The target was an IS200/IS605 family transposase from Clostridioides difficile, possibly just one domain of the full protein. The site was a mostly helical surface that mixed charged side chains with aromatic and aliphatic ones.

Target sequence: CKYHIVFCPKYRKPVLVGEVEKMLKEILPYKADELGAEIIEMETDKEHVHLLISCDPQYGIHKVVKGLKGFSSRVLRENLPHLKTSMPSMWTNSYYVGTVGSR

The binder was a 121-residue nanobody, numbered sequentially like the target and not by an antibody scheme.

Starting sequence: QVQLVESGGGSVQAGGSLRLSCAASGVTSSIKGMGWFRQAPGKQREFVAAIKSNNGNTYYADSVKGRFTITRDNAKNTMYLQMDSLKPEDTAVYYCNADVETGPLEDYNYWGQGTQVTVSS

Predicted complex (target, then binder):
Amino acid sequence: CKYHIVFCPKYRKPVLVGEVEKMLKEILPYKADELGAEIIEMETDKEHVHLLISCDPQYGIHKVVKGLKGFSSRVLRENLPHLKTSMPSMWTNSYYVGTVGSR
Amino acid sequence: QVQLVESGGGSVQAGGSLRLSCAASGVTSSIKGMGWFRQAPGKQREFVAAIKSNNGNTYYADSVKGRFTITRDNAKNTMYLQMDSLKPEDTAVYYCNADVETGPLEDYNYWGQGTQVTVSS
Repeated sequence: CKYHIVFCPKYRKPVLVGEVEKMLKEILPYKADELGAEIIEMETDKEHVHLLISCDPQYGIHKVVKGLKGFSSRVLRENLPHLKTSMPSMWTNSYYVGTVGSR
Repeated sequence: QVQLVESGGGSVQAGGSLRLSCAASGVTSSIKGMGWFRQAPGKQREFVAAIKSNNGNTYYADSVKGRFTITRDNAKNTMYLQMDSLKPEDTAVYYCNADVETGPLEDYNYWGQGTQVTVSS
């Protein structure tokens, strides 16, 4: 199945710029691999991450999204300290998910 | 306790090569993958390369593709970064990372203390 996923930085802070944006795009494919998912498209806006994800039905999209958010929160905040001082966590708890196509 | 020890840093002229090593010890659970990040003076830390334990897939930042090669010796829990065609902009402290499964559905990232790489023009 293919899914459109949208999630946001905590408080919708416009932090997804510069090295934060670059690093996020570099590390998400690494983690998606082990979650049984392929990131087909990835776009960021200063305050949104938009993903098109192909996911093996066995793993469930909610587990995939949880894994991606958790991993990226740990890695980004460790490497880019302003994310730790400005926010208590990287992402909001919620996210948007929508299916794409008829499968 | 998981500990990561980097080695192999040093000074080299532009166009030269260096090989970094990162040895993981104290691992009582599964290492899912390992990688390298770097921080140049006055800049933010950036991703360099990573390798997955289970399938050997590799991931590289665009700025190092074709010049750096990441490999892993699973038997020794040791990761290597071969850095060829080095440029002054590669000057940075290089940090090793290990992505370790610490429990069911729980992961943690461990970091080394860093090793200095200096590339002179």

Nothing was tested at the bench, so all structures and binding effects here are model predictions.

The nanobody's framework initially lay against target residues including M23, E26, V75 and N79, while its CDR loops gathered around the target's Y30, K31, D33 and E34. Each variant was built on the best design so far, the baseline, and compared with it.

Y59N, in CDR2, left the predicted hold on the target far looser than the baseline's. The binder's Y59 had rested on target P29 and Y30 and hydrogen-bonded to D33. With asparagine, no reliable pose emerged, suggesting that a small amide could not replace the ring's surface and reach.

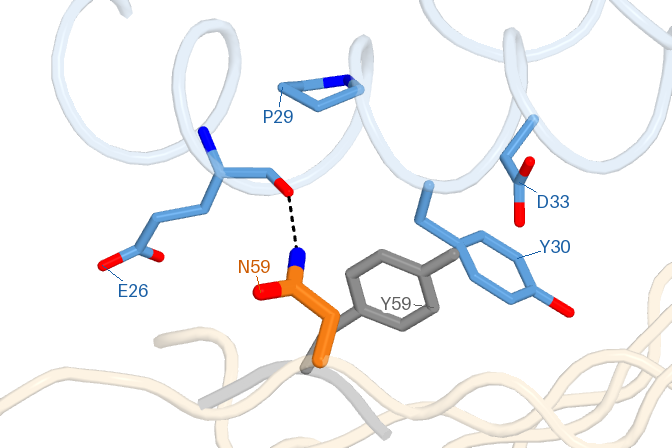
Y59N beside target E26, P29, Y30 and D33, with the old side chain gray, the new one orange and target residues blue. These views use one predicted model apiece and draw its polar contacts as dashes; a bond that most other predictions lack is treated as absent in the text.

The N57S variant, also in CDR2, had lower predicted affinity. The binder's N57 had hydrogen-bonded to target D33, whereas serine, probably too short, found no lasting partner. The bond from binder Y59 to D33 disappeared too.

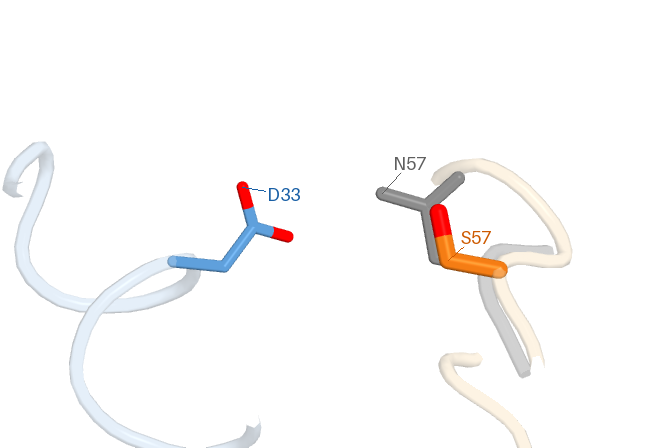
N57S beside target D33.

S53W in CDR2 and D99N in CDR3 together raised predicted affinity. Binder position 53 made no stable contact before or after. D99 had engaged target Y30 and formed a salt bridge with K31, but sat near the like-charged E34. Neutral N99 hydrogen-bonded to K31 and lay against F71, while binder L105 gained contact with target K66 and D107 a backbone bond to target R74. Relief of repulsion is a plausible explanation, though neither swap was tried alone. Both entered the baseline.

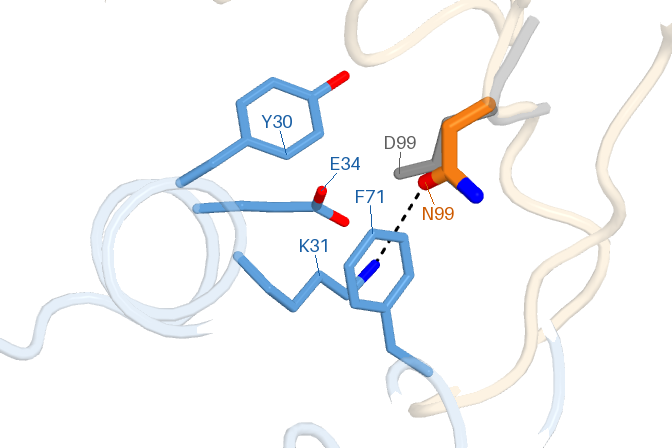
D99N among target Y30, K31, E34 and F71.

K32R in CDR1 with D107E in CDR3 looked like a large step backward in the model. R32 gained a salt bridge to target E34 but approached the positive K31. E107 kept the salt bridges to target K31 and R74, yet lost the backbone bond to R74 and neared the negative E34. Binder N99 also lost its contacts. Each longer side chain may have reached into repulsion.

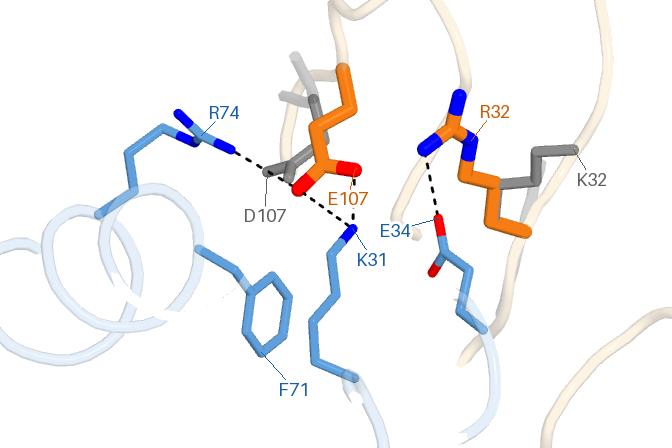
D107E and K32R near target K31, E34, F71 and R74.

The A50L swap in CDR2 was roughly neutral for predicted binding and was not kept. Leucine touched target Y30 as alanine had. The extra bulk found no new partner, and binder N55 and N99 lost their hydrogen bonds to the target.

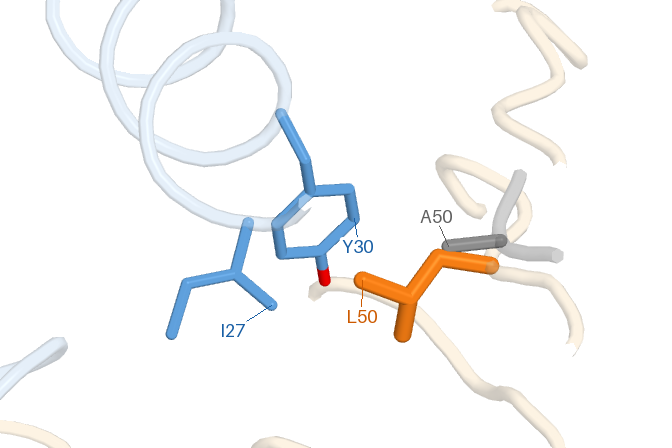
A50L beside target I27 and Y30.

N99L with N109Q, both in CDR3, greatly loosened the modelled hold. The binder's N99 had hydrogen-bonded to target K31 and N109 to E78, and the variant could not be placed with confidence. Leucine's side chain cannot hydrogen-bond and glutamine carries its amide farther out, so either could have been responsible.

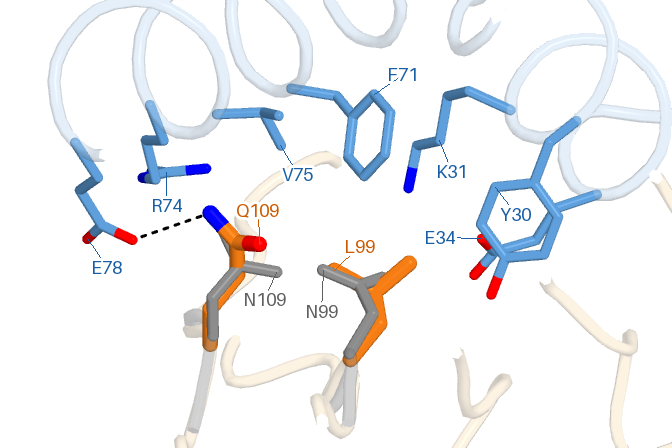
N99L and N109Q among target Y30, K31, E34, F71, R74, V75 and E78.

With D107E alone, predicted affinity was far lower than the baseline's. Glutamate kept the salt bridge to target K31 and the backbone bond to R74, but lost the R74 salt bridge and came close to E34. One extra methylene apparently misplaced the charge. This swap could therefore have accounted for the earlier decline without help from K32R.

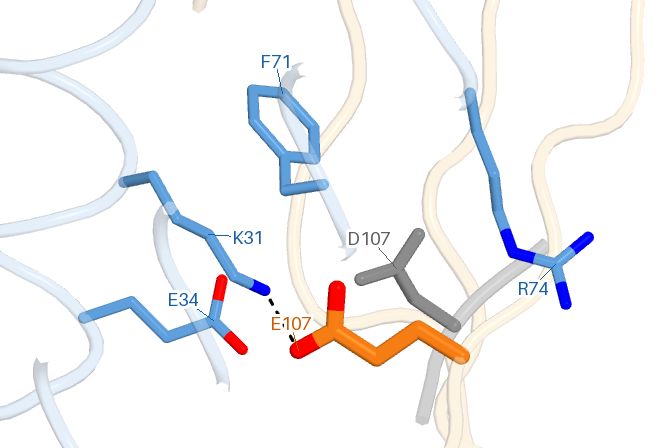
D107E near target K31, E34, F71 and R74.

K52F with Y59N, both in CDR2, sent predicted binding sharply down. The binder's K52 had lain against target Y30 and formed a salt bridge with E34, while Y59 had covered P29, Y30 and D33. No dependable pose remained. Since Y59N had done the same alone, this said little about phenylalanine at 52.

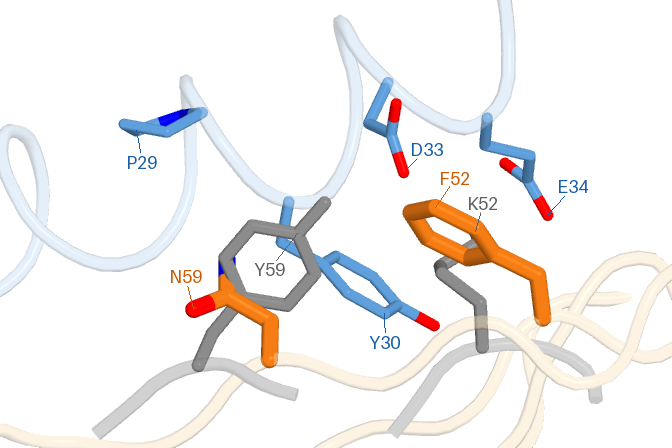
K52F and Y59N beside target P29, Y30, D33 and E34.

A50R with N55T, again in CDR2, looked like a major setback in the prediction. A50 had touched target Y30 and N55 had hydrogen-bonded to D33, but the new complex had no trustworthy arrangement. A long, charged arginine may have fitted poorly against the ring, or threonine may have missed D33. The pair left that unresolved.

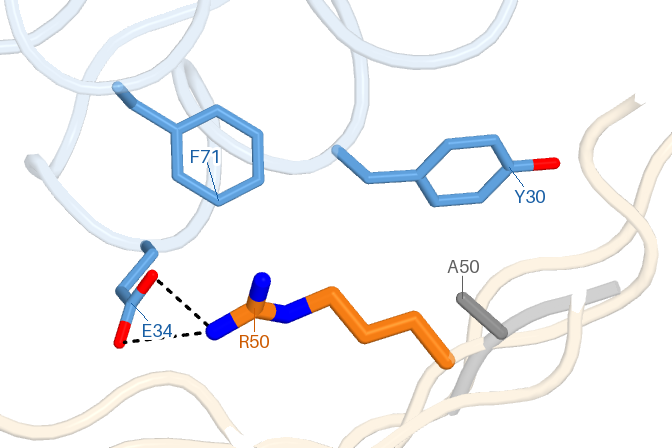
A50R near target Y30, E34 and F71.

The K52N swap helped predicted binding. The binder gave up lysine's contacts with target Y30 and E34, including the salt bridge, for a hydrogen bond to D33. N52 thus joined binder N55, N57 and Y59 around that carboxylate. A short amide may have suited this cluster better than a flexible lysine, showing that a salt bridge is not automatically worth preserving. K52N was carried into the baseline.

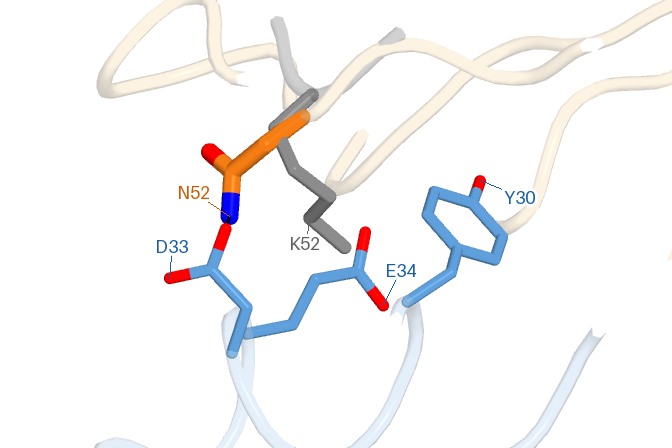
K52N beside target Y30, D33 and E34.

D107H, in CDR3, left the predicted grip looser. Histidine hydrogen-bonded to target K31 and touched G67, but the K31 salt bridge and the backbone bond to R74 were gone, as was the bond from binder N109 to target E78. Together with the glutamate result, this suggested that both aspartate's charge and its short reach mattered.

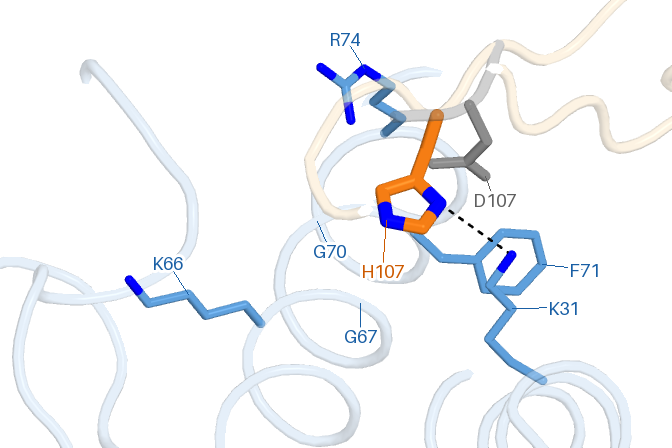
D107H among target K31, K66, G67, G70, F71 and R74.

Pairing G33F in CDR1 with N99Y in CDR3 gave much lower computed affinity. The binder's G33 had only grazed target Y30, while N99 had engaged K31 and F71. Neither new ring made a lasting contact, and the backbone bond from binder M34 to Y30 and the salt bridge from D107 to K31 were lost. The added bulk probably displaced the binder, though the blame could not be divided.

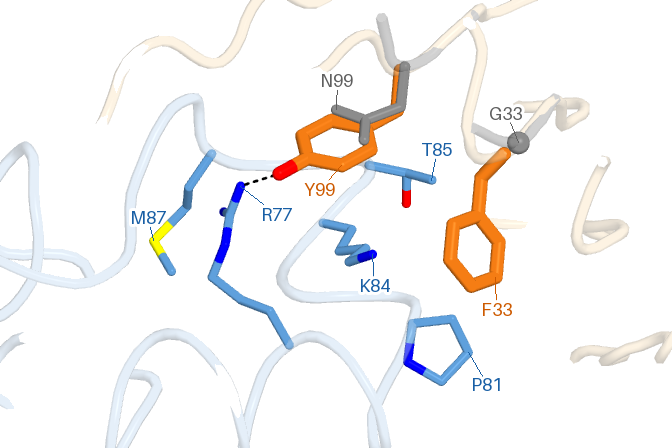
N99Y and G33F, with the old binder laid onto the new pose, near target R77, P81, K84, T85 and M87.

For N55G in CDR2 with N109F in CDR3, predicted binding went down. Glycine dropped the hydrogen bond to target D33, and phenylalanine traded the bond to E78 for contact with F71 and V75. Binder N52 moved onto target Y30, but M34 and N99 lost hydrogen bonds. The new packing seemingly did not repay the polar losses.

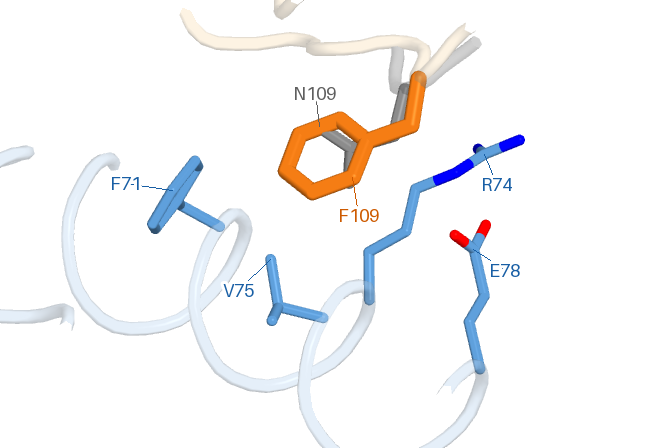
N109F near target F71, R74, V75 and E78.

Y108S, in CDR3, looked like a wash in the model, and the baseline stayed. Neither tyrosine nor serine held a contact with the target, so removing the ring apparently cost the interface little.

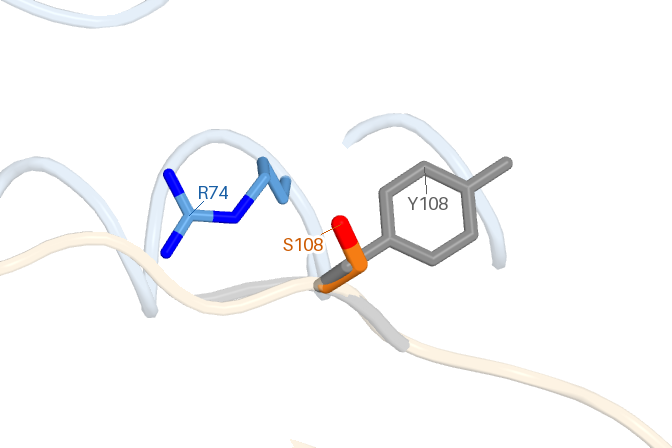
Y108S near target R74.

G33K in CDR1 with N52K in CDR2 badly hurt predicted binding. G33 had sat at the edge of target Y30 and N52 had bonded to D33, and now no credible pose was found. An earlier baseline had docked with K52 and differed from this variant only at 33, which pointed to G33K as the cause of the lost pose, perhaps through crowding.

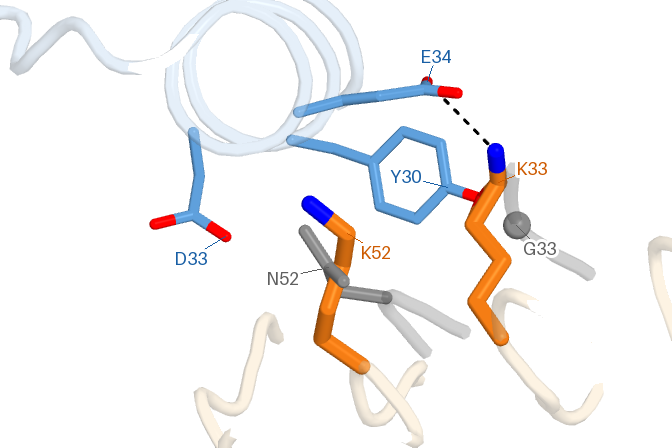
G33K and N52K beside target Y30, D33 and E34.

Y108M left the modelled hold about as it was and was not adopted. Methionine, like tyrosine and serine, made no persistent target contact. Binder L105 regained contact with target K66, to no evident benefit.

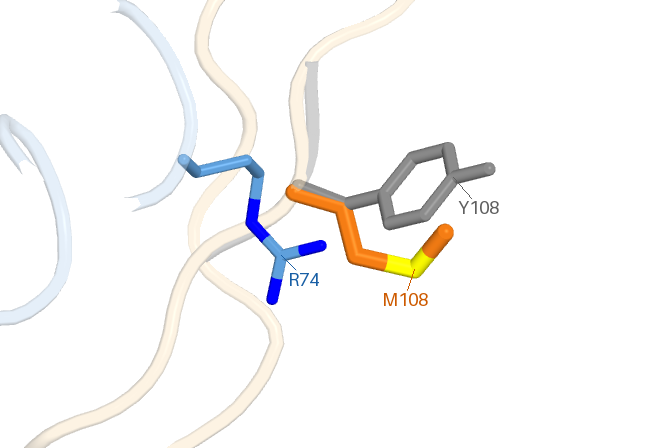
Y108M near target R74.

The variant with Y59E in CDR2 and L105F in CDR3 had far lower predicted affinity. Glutamate still touched target Y30 but lost P29 and D33, while F105 kept leucine's contact with target K63 and added L35. Losing the tyrosine and putting an acid near D33 was the likelier cause, given the Y59N result, although L105F was never tried alone.

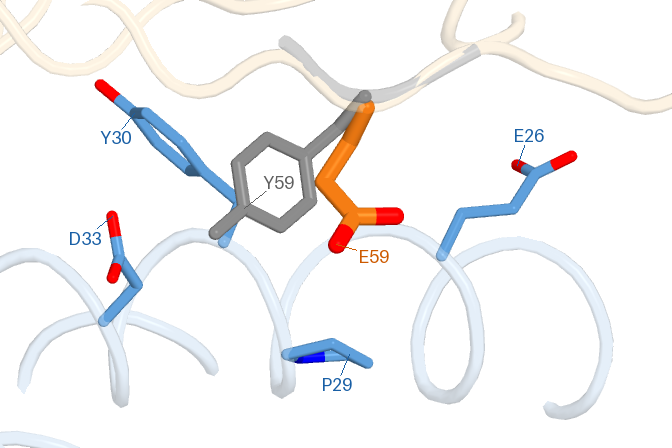
Y59E beside target E26, P29, Y30 and D33.

With A50V, predicted affinity was essentially flat, so alanine stayed. Valine also rested on target Y30, and the backbone bond to that residue shifted from binder M34 to G33. Binder F47 gained contact with target I27, and N52 with Y30. As with leucine, modest hydrophobic bulk seemed tolerated but unrewarded.

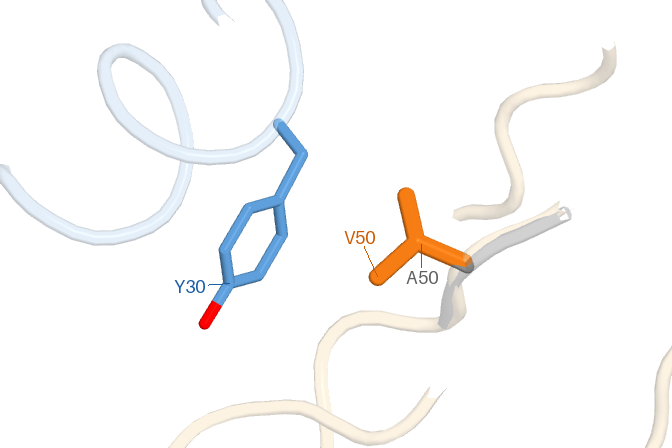
A50V beside target Y30.

The best design overall carried K52N, S53W and D99N. It was predicted to bind far better than the starting nanobody, with a confidently modelled interface.

Final sequence: QVQLVESGGGSVQAGGSLRLSCAASGVTSSIKGMGWFRQAPGKQREFVAAINWNNGNTYYADSVKGRFTITRDNAKNTMYLQMDSLKPEDTAVYYCNANVETGPLEDYNYWGQGTQVTVSS

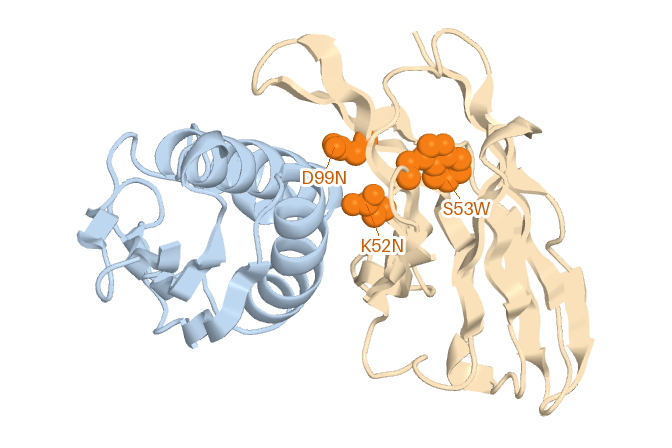
The final complex, with the target pale blue, the binder pale orange and side chains that differ from the start as orange spheres.

Against this target, the predictions favor neutral hydrogen-bond donors around D33, supplied by binder asparagines at 52, 55 and 57 and by Y59, whose ring also covers target P29 and Y30. The mixed charges of target K31, E34 and R74 call for careful placement. Aspartate is favored at binder 107, and asparagine at 99 fits well, although it arrived together with W53, whose role the contacts do not explain. Binder N109 supplies a hydrogen bond to target E78. Framework residues F37, F47 and W111 cover target M23, E26, V75, E78 and N79, but were never varied.

The predictions also favor keeping glycine at binder 33 and a small or medium aliphatic side chain at 50, while 108 appears permissive. They argue against replacing Y59, shortening N57, lengthening or neutralizing D107, and bringing acids close to target D33 or E34. Bulky side chains at 99 and 109 also warrant caution, though they were tried only alongside other swaps.